# An antibody Fv against a Roseburia PTS sugar transporter

Our target is a PTS sugar transporter from Roseburia: MKQIEVLIDAPEKAKKLCHILSGHKGAFDLAKGRYIVDGKSIIGVCTMDLSNPLTLTIHEEDDTVLEEIREFVVKAR

Our starting Fv, with heavy (H:) and light (L:) chains each numbered sequentially: VH: QITLKESGPTLVKPTQTLTLTCTVSGFSLRYIAVNWIRQPPGKALEWLGVIHSPGVRYYNAAFMSRLTITKDNSKNQVVLTMNNMDPVDTATYYCAREDIVSDISGLDYWGQGTLVTVSS VL: DIQMTQSPSSLSASVGDRVTITCKASQDIDDDLAWYQQKPGKAPKLLIYDASNRYTGVPDRFSGSGYGTDFTFTISSLQPEDIATYFCQQDYSNPWTFGQGTKLEIK

Here is the predicted structure of the unmutated complex.
Amino acid sequence: MKQIEVLIDAPEKAKKLCHILSGHKGAFDLAKGRYIVDGKSIIGVCTMDLSNPLTLTIHEEDDTVLEEIREFVVKAR
Amino acid sequence: QITLKESGPTLVKPTQTLTLTCTVSGFSLRYIAVNWIRQPPGKALEWLGVIHSPGVRYYNAAFMSRLTITKDNSKNQVVLTMNNMDPVDTATYYCAREDIVSDISGLDYWGQGTLVTVSS
Amino acid sequence: DIQMTQSPSSLSASVGDRVTITCKASQDIDDDLAWYQQKPGKAPKLLIYDASNRYTGVPDRFSGSGYGTDFTFTISSLQPEDIATYFCQQDYSNPWTFGQGTKLEIK
Repeated sequence: MKQIEVLIDAPEKAKKLCHILSGHKGAFDLAKGRYIVDGKSIIGVCTMDLSNPLTLTIHEEDDTVLEEIREFVVKAR
Repeated sequence: QITLKESGPTLVKPTQTLTLTCTVSGFSLRYIAVNWIRQPPGKALEWLGVIHSPGVRYYNAAFMSRLTITKDNSKNQVVLTMNNMDPVDTATYYCAREDIVSDISGLDYWGQGTLVTVSS
Repeated sequence: DIQMTQSPSSLSASVGDRVTITCKASQDIDDDLAWYQQKPGKAPKLLIYDASNRYTGVPDRFSGSGYGTDFTFTISSLQPEDIATYFCQQDYSNPWTFGQGTKLEIK
């Protein structure tokens, strides 16, 4: 299980992330505070405040998914 | 082969704006973060800020009012702009690579550095 | 800001000696500490990350340890090519801060 931060602050970015995650068997959660949605659900993801980084939880770690989502990854400073 | 190279060296007068360009090779700015760090003569390194893959920027608060970091992924360039330069800003400026997805935490590749001199 | 204080400021040792440099943080930084080597006129090179992990290609004579506020960097058997200045750096919080450096010389 791995947690990283992602920024998907445009509709096209949100759609691309959901598409990538949906191509993998594992479970993925996107969270902000106590608000958690299925990362594979575009409808769920669009209910989130996308203007700020979200926490992505990758329950079954796979280096393939990490390489595919690199363009969205941030680390708060 | 991973490389970073800062433009310069540069001489600026007090109050002028500094612009430095970091040109990178061997990795994509679409996926990898780049930091700016400076070293005043005889003093410790100072972290200035970072630009991440999606374009998010984080700055050292001490410089935030006059510092901007931007990038152009297609040109492999990261640009530092610092307004209102003062002689105390005289330093060697470095750009450095950070792979924030990797288990390796740190600045694994640095440019050679460029001297910026601020004097009348 | 988190202050990083290195000790000693300079050090002279013989080839084959065990060298120890310490770094103290002004507050708890967990293991979020890196060590860098900088030779004159060159950029720093990453040696150790997360207090104790050697970066790729770094010889095993270099090691680090510590957690919280007190950190140690060790060269187990000093080599002539190890002449450099060594810096610690915390990446726990913004702004990232560096120690003032330790200049290592060969006797």

All the structures and binding effects we discuss come from computation, and none has been measured.

## The antibody loops along the target's C-terminal tail

We begin in CDR-H3 with H:I100V, which scores about level with the starting design. H:Ile100 lies against Val73, Val74 and Lys75 in the target's tail. Valine, one carbon smaller, keeps Val73 and Lys75 but no longer reaches Val74, so that particular contact seems dispensable. The start remains our reference, the best design so far, on which each new mutant is built.

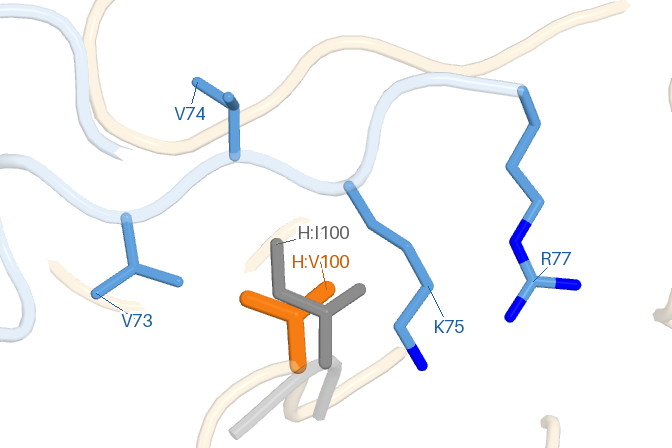
H:I100V, with the old side chain in gray, the new one in orange, and target residues Val73, Val74, Lys75 and Arg77 in blue. Each close-up shows one of several predicted models, with close polar atoms joined by dashes; the text goes by what most predictions agree on, which may be fewer bonds.

Over in CDR-H2, H:V56L is predicted to stabilize the complex. The valine touches target Leu7 and Val74, whereas the longer leucine touches only Val74. Leucine may fit this hydrophobic surface more comfortably, but the contacts alone don't explain the gain. We carry H:Leu56 forward in the new reference.

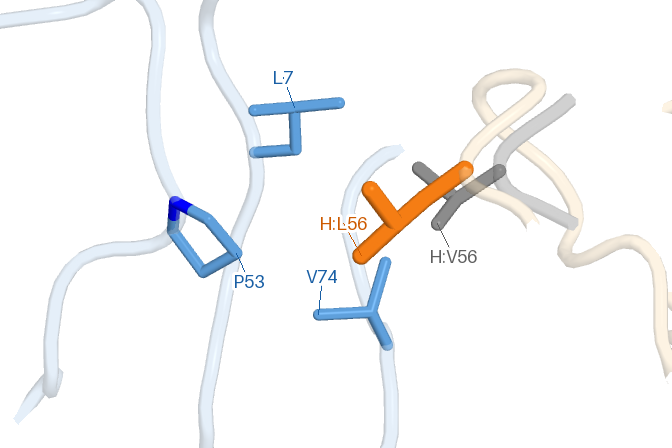
H:V56L beside target Leu7, Pro53 and Val74.

Next comes H:S105K + L:S93G, in CDR-H3 and CDR-L3, and it scores far below the reference. H:Ser105 only grazes target Lys75, and L:Ser93 has no consistent partner. The mutant cannot be placed reliably on the target, so we have no new contacts to read. A lysine next to Lys75 could be repelled, and glycine could loosen the light-chain loop, but we can't separate those effects.

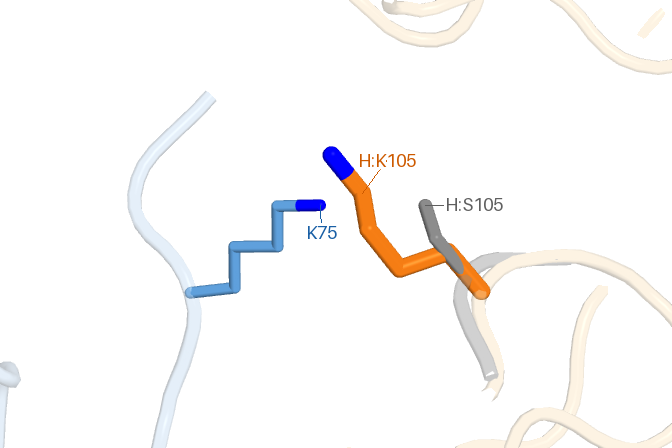
H:S105K overlaid on the reference pose, near target Lys75.

With H:S53H + H:Y58S, both in CDR-H2, we get a large predicted loss. In the reference, H:Ser53 sits against target Glu71, and H:Tyr58 rests on Ala76 and Arg77. No dependable binding geometry emerges for the mutant. One replacement adds a ring where there may be little room, while the other strips a ring away from the tail, and either could be costly.

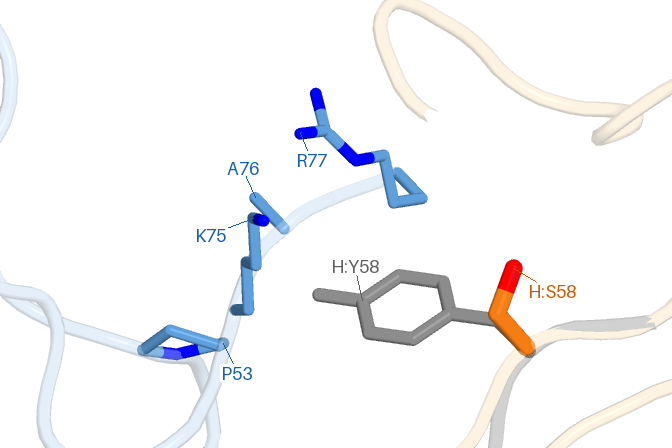
H:Y58S overlaid on the reference pose, with target Pro53, Lys75, Ala76 and Arg77.

Now take L:S93K alone, which leaves the prediction essentially unchanged. Neither serine nor lysine makes a lasting contact with the target from this CDR-L3 position, which probably explains the tolerance. Elsewhere, H:Val50 picks up a contact with target Arg77, to no evident benefit. We keep the serine.

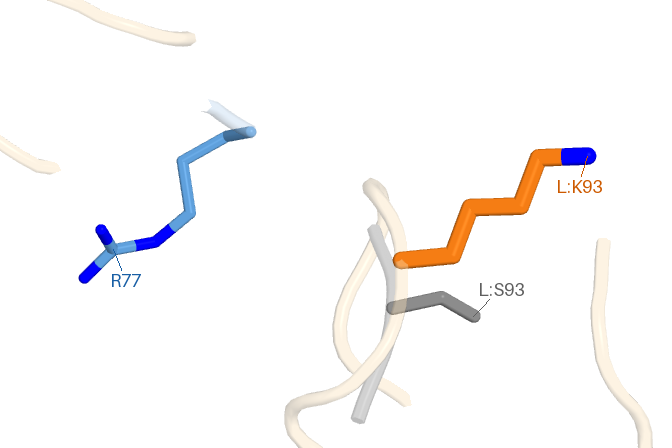
L:S93K and target Arg77.

The pair H:Y58R + L:D91Y is predicted to destabilize the complex severely. It removes the aromatic ring that meets target Ala76 and Arg77, along with a CDR-L3 aspartate that brushes Lys75, and the mutant's position on the target is uncertain. Notice the charges. We add a positive one and remove a negative one, opposite a tail rich in basic residues. That is a plausible cause, though we can't assign it to either replacement.

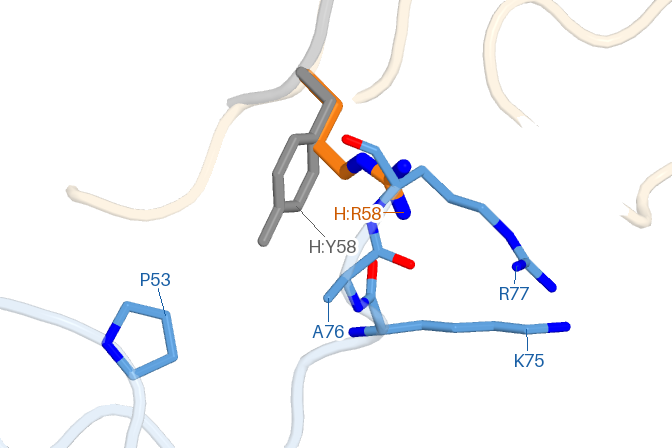
H:Y58R superimposed on the reference pose, beside target Pro53, Lys75, Ala76 and Arg77.

## The aspartates facing target Arg70 and Lys75

Back in CDR-H3, H:D99S scores far below the reference. H:Asp99 forms a salt bridge with Arg70, on the target helix just before the tail. Serine is shorter and uncharged, and with it the Fv finds no convincing placement. Because this is a single replacement, we can tie the loss to this position, and the missing salt bridge is the likely reason.

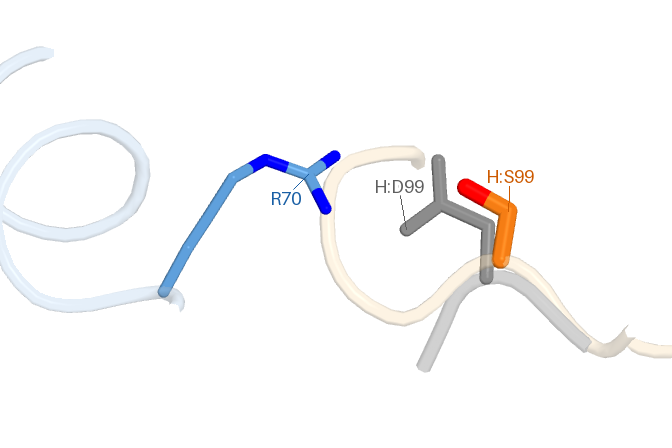
H:D99S overlaid on the reference pose, opposite target Arg70.

On the light chain, L:D91Q + L:Y92E brings a large predicted loss. L:Asp91 is only marginally in touch with target Lys75, L:Tyr92 has no regular contact, and the mutant gives no trustworthy arrangement, so contacts tell us little. Net charge is conserved here. Perhaps the exact location of the acid matters, or perhaps the tyrosine supports the shape of CDR-L3.

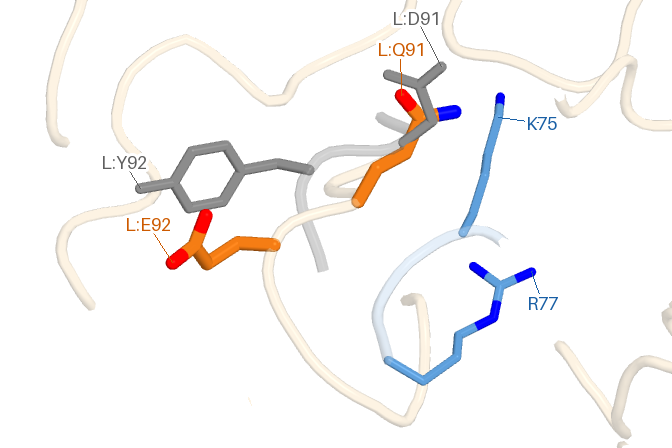
L:D91Q + L:Y92E with target Lys75 and Arg77.

## The heavy chain against the target helix

In CDR-H2, H:S53A scores far above the reference. Serine and alanine both sit against target Glu71, so a change of partner can't account for it. All we remove is a hydroxyl. One reading is that the hydroxyl is partly buried without a good hydrogen bond, and alanine fills the spot without that cost of shedding water. H:Ala53 joins H:Leu56 in the reference.

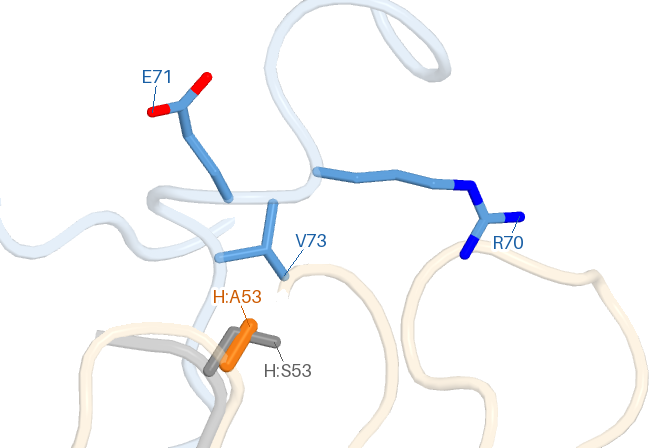
H:S53A next to target Arg70, Glu71 and Val73.

For the CDR-H3 neighbors H:I100Q + H:V101Y, the result is a large predicted loss. H:Ile100 covers target Val73, Val74 and Lys75, while H:Val101 tucks against Leu66, Arg70 and Val73. Together they make a largely hydrophobic patch where helix meets tail. The mutant has no well-defined bound position. Glutamine may be too polar for this patch, tyrosine too bulky, or both.

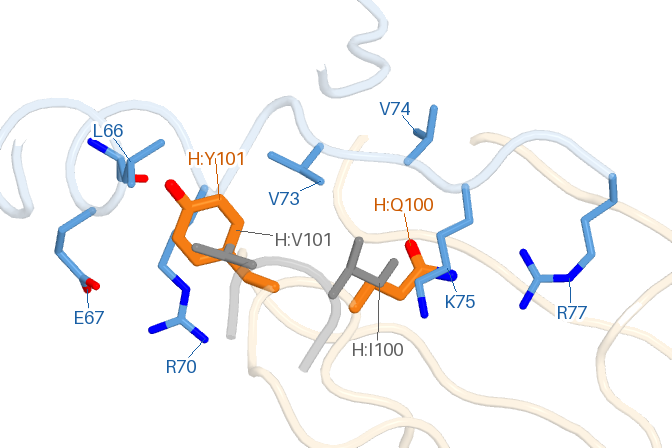
H:I100Q + H:V101Y among target residues including Leu66, Arg70, Val73, Val74 and Lys75.

H:P54M + H:D99I is predicted to destabilize the complex greatly. H:Pro54 of CDR-H2 nestles among target Leu7, Phe72 and Val74, and H:Asp99 pairs with Arg70. We can't say with confidence where their replacements sit. Losing the aspartate could be enough by itself, as H:D99S suggests, so this mutant doesn't tell us whether a flexible methionine can stand in for the rigid proline.

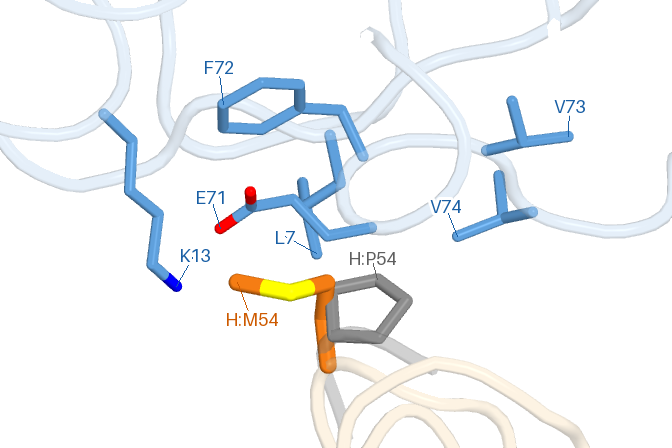
H:P54M with nearby target residues, including Leu7, Phe72 and Val74.

## The aromatic residues and their neighbors

Turning to the tyrosines of CDR-H1 and CDR-H2, H:Y31H + H:Y58F scores below the reference. Histidine at H:31 still meets target Arg70 and Glu71, and phenylalanine at H:58 still meets Ala76 and Arg77. With the partners unchanged, the cause isn't evident. The smaller histidine ring may cover the helix less well, or one of the tyrosine hydroxyls may be useful. Both tyrosines stay.

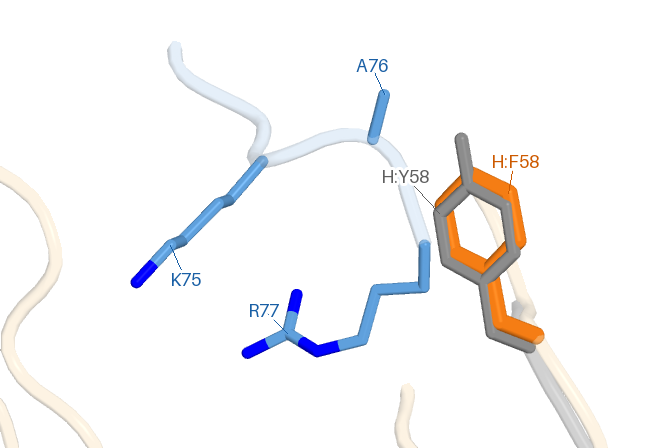
H:Y58F beside target Lys75, Ala76 and Arg77.

Combining CDR-H3 and CDR-L3 replacements in H:I100L + L:W96Y gives a predicted gain. Leucine keeps isoleucine's contacts with target Val73, Val74 and Lys75. On the light chain, L:Trp96 leans on target Arg77, whereas L:Tyr96 hydrogen-bonds to Lys75.

The changes spread along the tail. L:Asp91 gains a backbone hydrogen bond with Lys75, and L:Asn94 bonds with Arg77, backbone to backbone. In exchange, H:His52 loses its hydrogen bond to the Lys75 backbone, and Arg77 loses both its contact with H:Tyr58 and its salt bridge with H:Glu98. The tail seems to rely more on the light chain now, though neither replacement can take the credit alone. Both enter the reference.

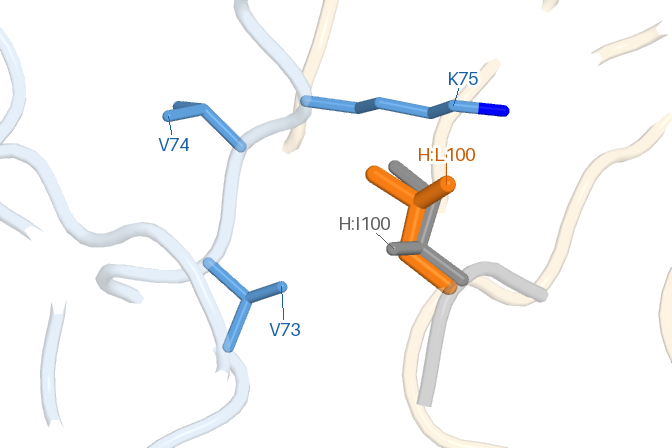
H:I100L against target Val73, Val74 and Lys75.

## Around target Glu71 and Arg70

A large predicted loss follows when we make H:A53H. Alanine fits against target Glu71, while the histidine mutant can't be positioned with any certainty. Alanine scores above serine here, and both mutants carrying histidine score far below their references. That pattern suggests a tight space suited to a small, nonpolar side chain.

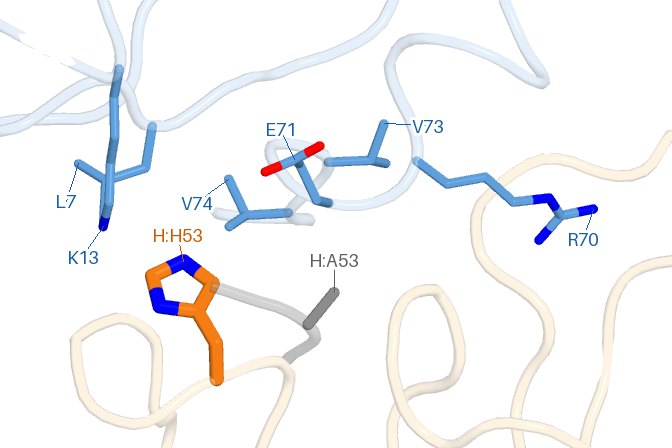
H:A53H superimposed on the reference pose, with target residues including Leu7, Arg70, Glu71 and Val74.

In CDR-H1, H:Y31P is predicted to destabilize the complex strongly. The tyrosine spans target Arg70 and Glu71. Proline retains only Arg70, and H:Pro54 loses its own contact with Glu71 as well. A broad ring probably covers these long side chains in a way proline cannot, and proline's constrained backbone may also reshape the loop.

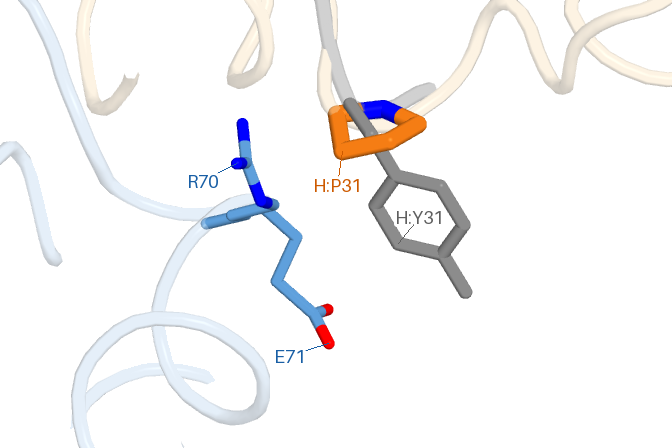
H:Y31P facing target Arg70 and Glu71.

The double lysine mutant H:D99K + L:S93K scores far below the reference. In that reference, H:Asp99 bridges to target Arg70, and L:Ser93 now touches Arg77. The mutant yields no reliable complex, but each lysine would be near an arginine. Reversing the charge at H:99 is the stronger suspect, since every mutant lacking that aspartate fares badly. Still, the neutral result for L:S93K comes from a design where that position has no steady partner, so it may contribute here.

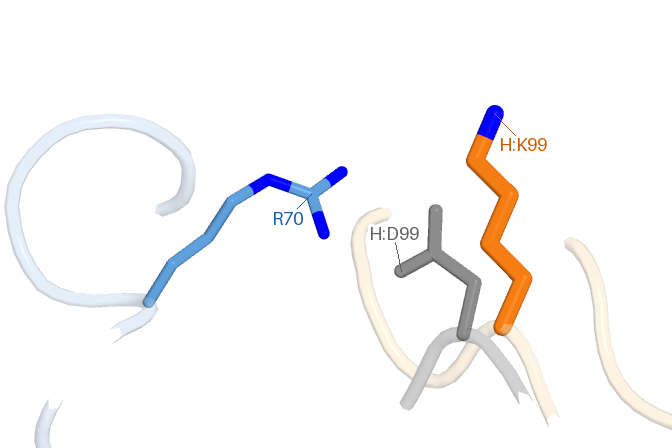
H:D99K overlaid on the reference pose, next to target Arg70.

## The interface as a whole

Our best design overall carries H:S53A + H:V56L + H:I100L + L:W96Y. It scores far above the start, and its interface is predicted with confidence.

Here is its sequence: VH: QITLKESGPTLVKPTQTLTLTCTVSGFSLRYIAVNWIRQPPGKALEWLGVIHAPGLRYYNAAFMSRLTITKDNSKNQVVLTMNNMDPVDTATYYCAREDLVSDISGLDYWGQGTLVTVSS VL: DIQMTQSPSSLSASVGDRVTITCKASQDIDDDLAWYQQKPGKAPKLLIYDASNRYTGVPDRFSGSGYGTDFTFTISSLQPEDIATYFCQQDYSNPYTFGQGTKLEIK

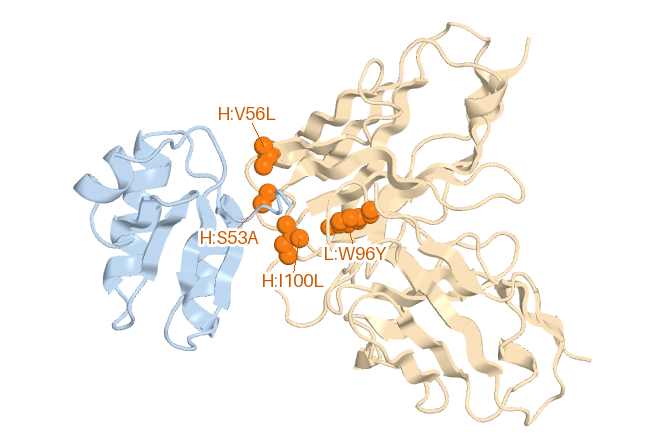
The whole final complex, with the target in pale blue, the Fv in pale orange, and the side chains that differ from the start as orange spheres.

So what does this target want? Along its helix, the predictions favor complementary charges, with H:Asp99 opposite Arg70 and the broad ring of H:Tyr31 across Arg70 and Glu71. H:Arg30 adds a salt bridge to Glu71, although it lies near the like charge of target Lys16 and no mutant tests it. At H:53, the preference is for a small, nonpolar alanine.

On the target's hydrophobic surface, the predictions favor aliphatic side chains. H:Pro54 and H:Leu56 both meet Leu7 and Val74 in the final complex, while H:Leu100 and H:Val101 gather around Val73. Farther along the tail, the favored design keeps H:Tyr58 on Ala76 and makes hydrogen bonds with Lys75 and Arg77 through L:Asp91, L:Asn94 and L:Tyr96.

The clearest things to avoid, on these predictions, are removing the acid at H:99, crowding H:53 and putting proline at H:31. The paired replacements also argue, less directly, against polar or bulky residues at H:100 and H:101, against giving up H:Tyr58 or L:Asp91, and against placing positive charge right against the basic tail.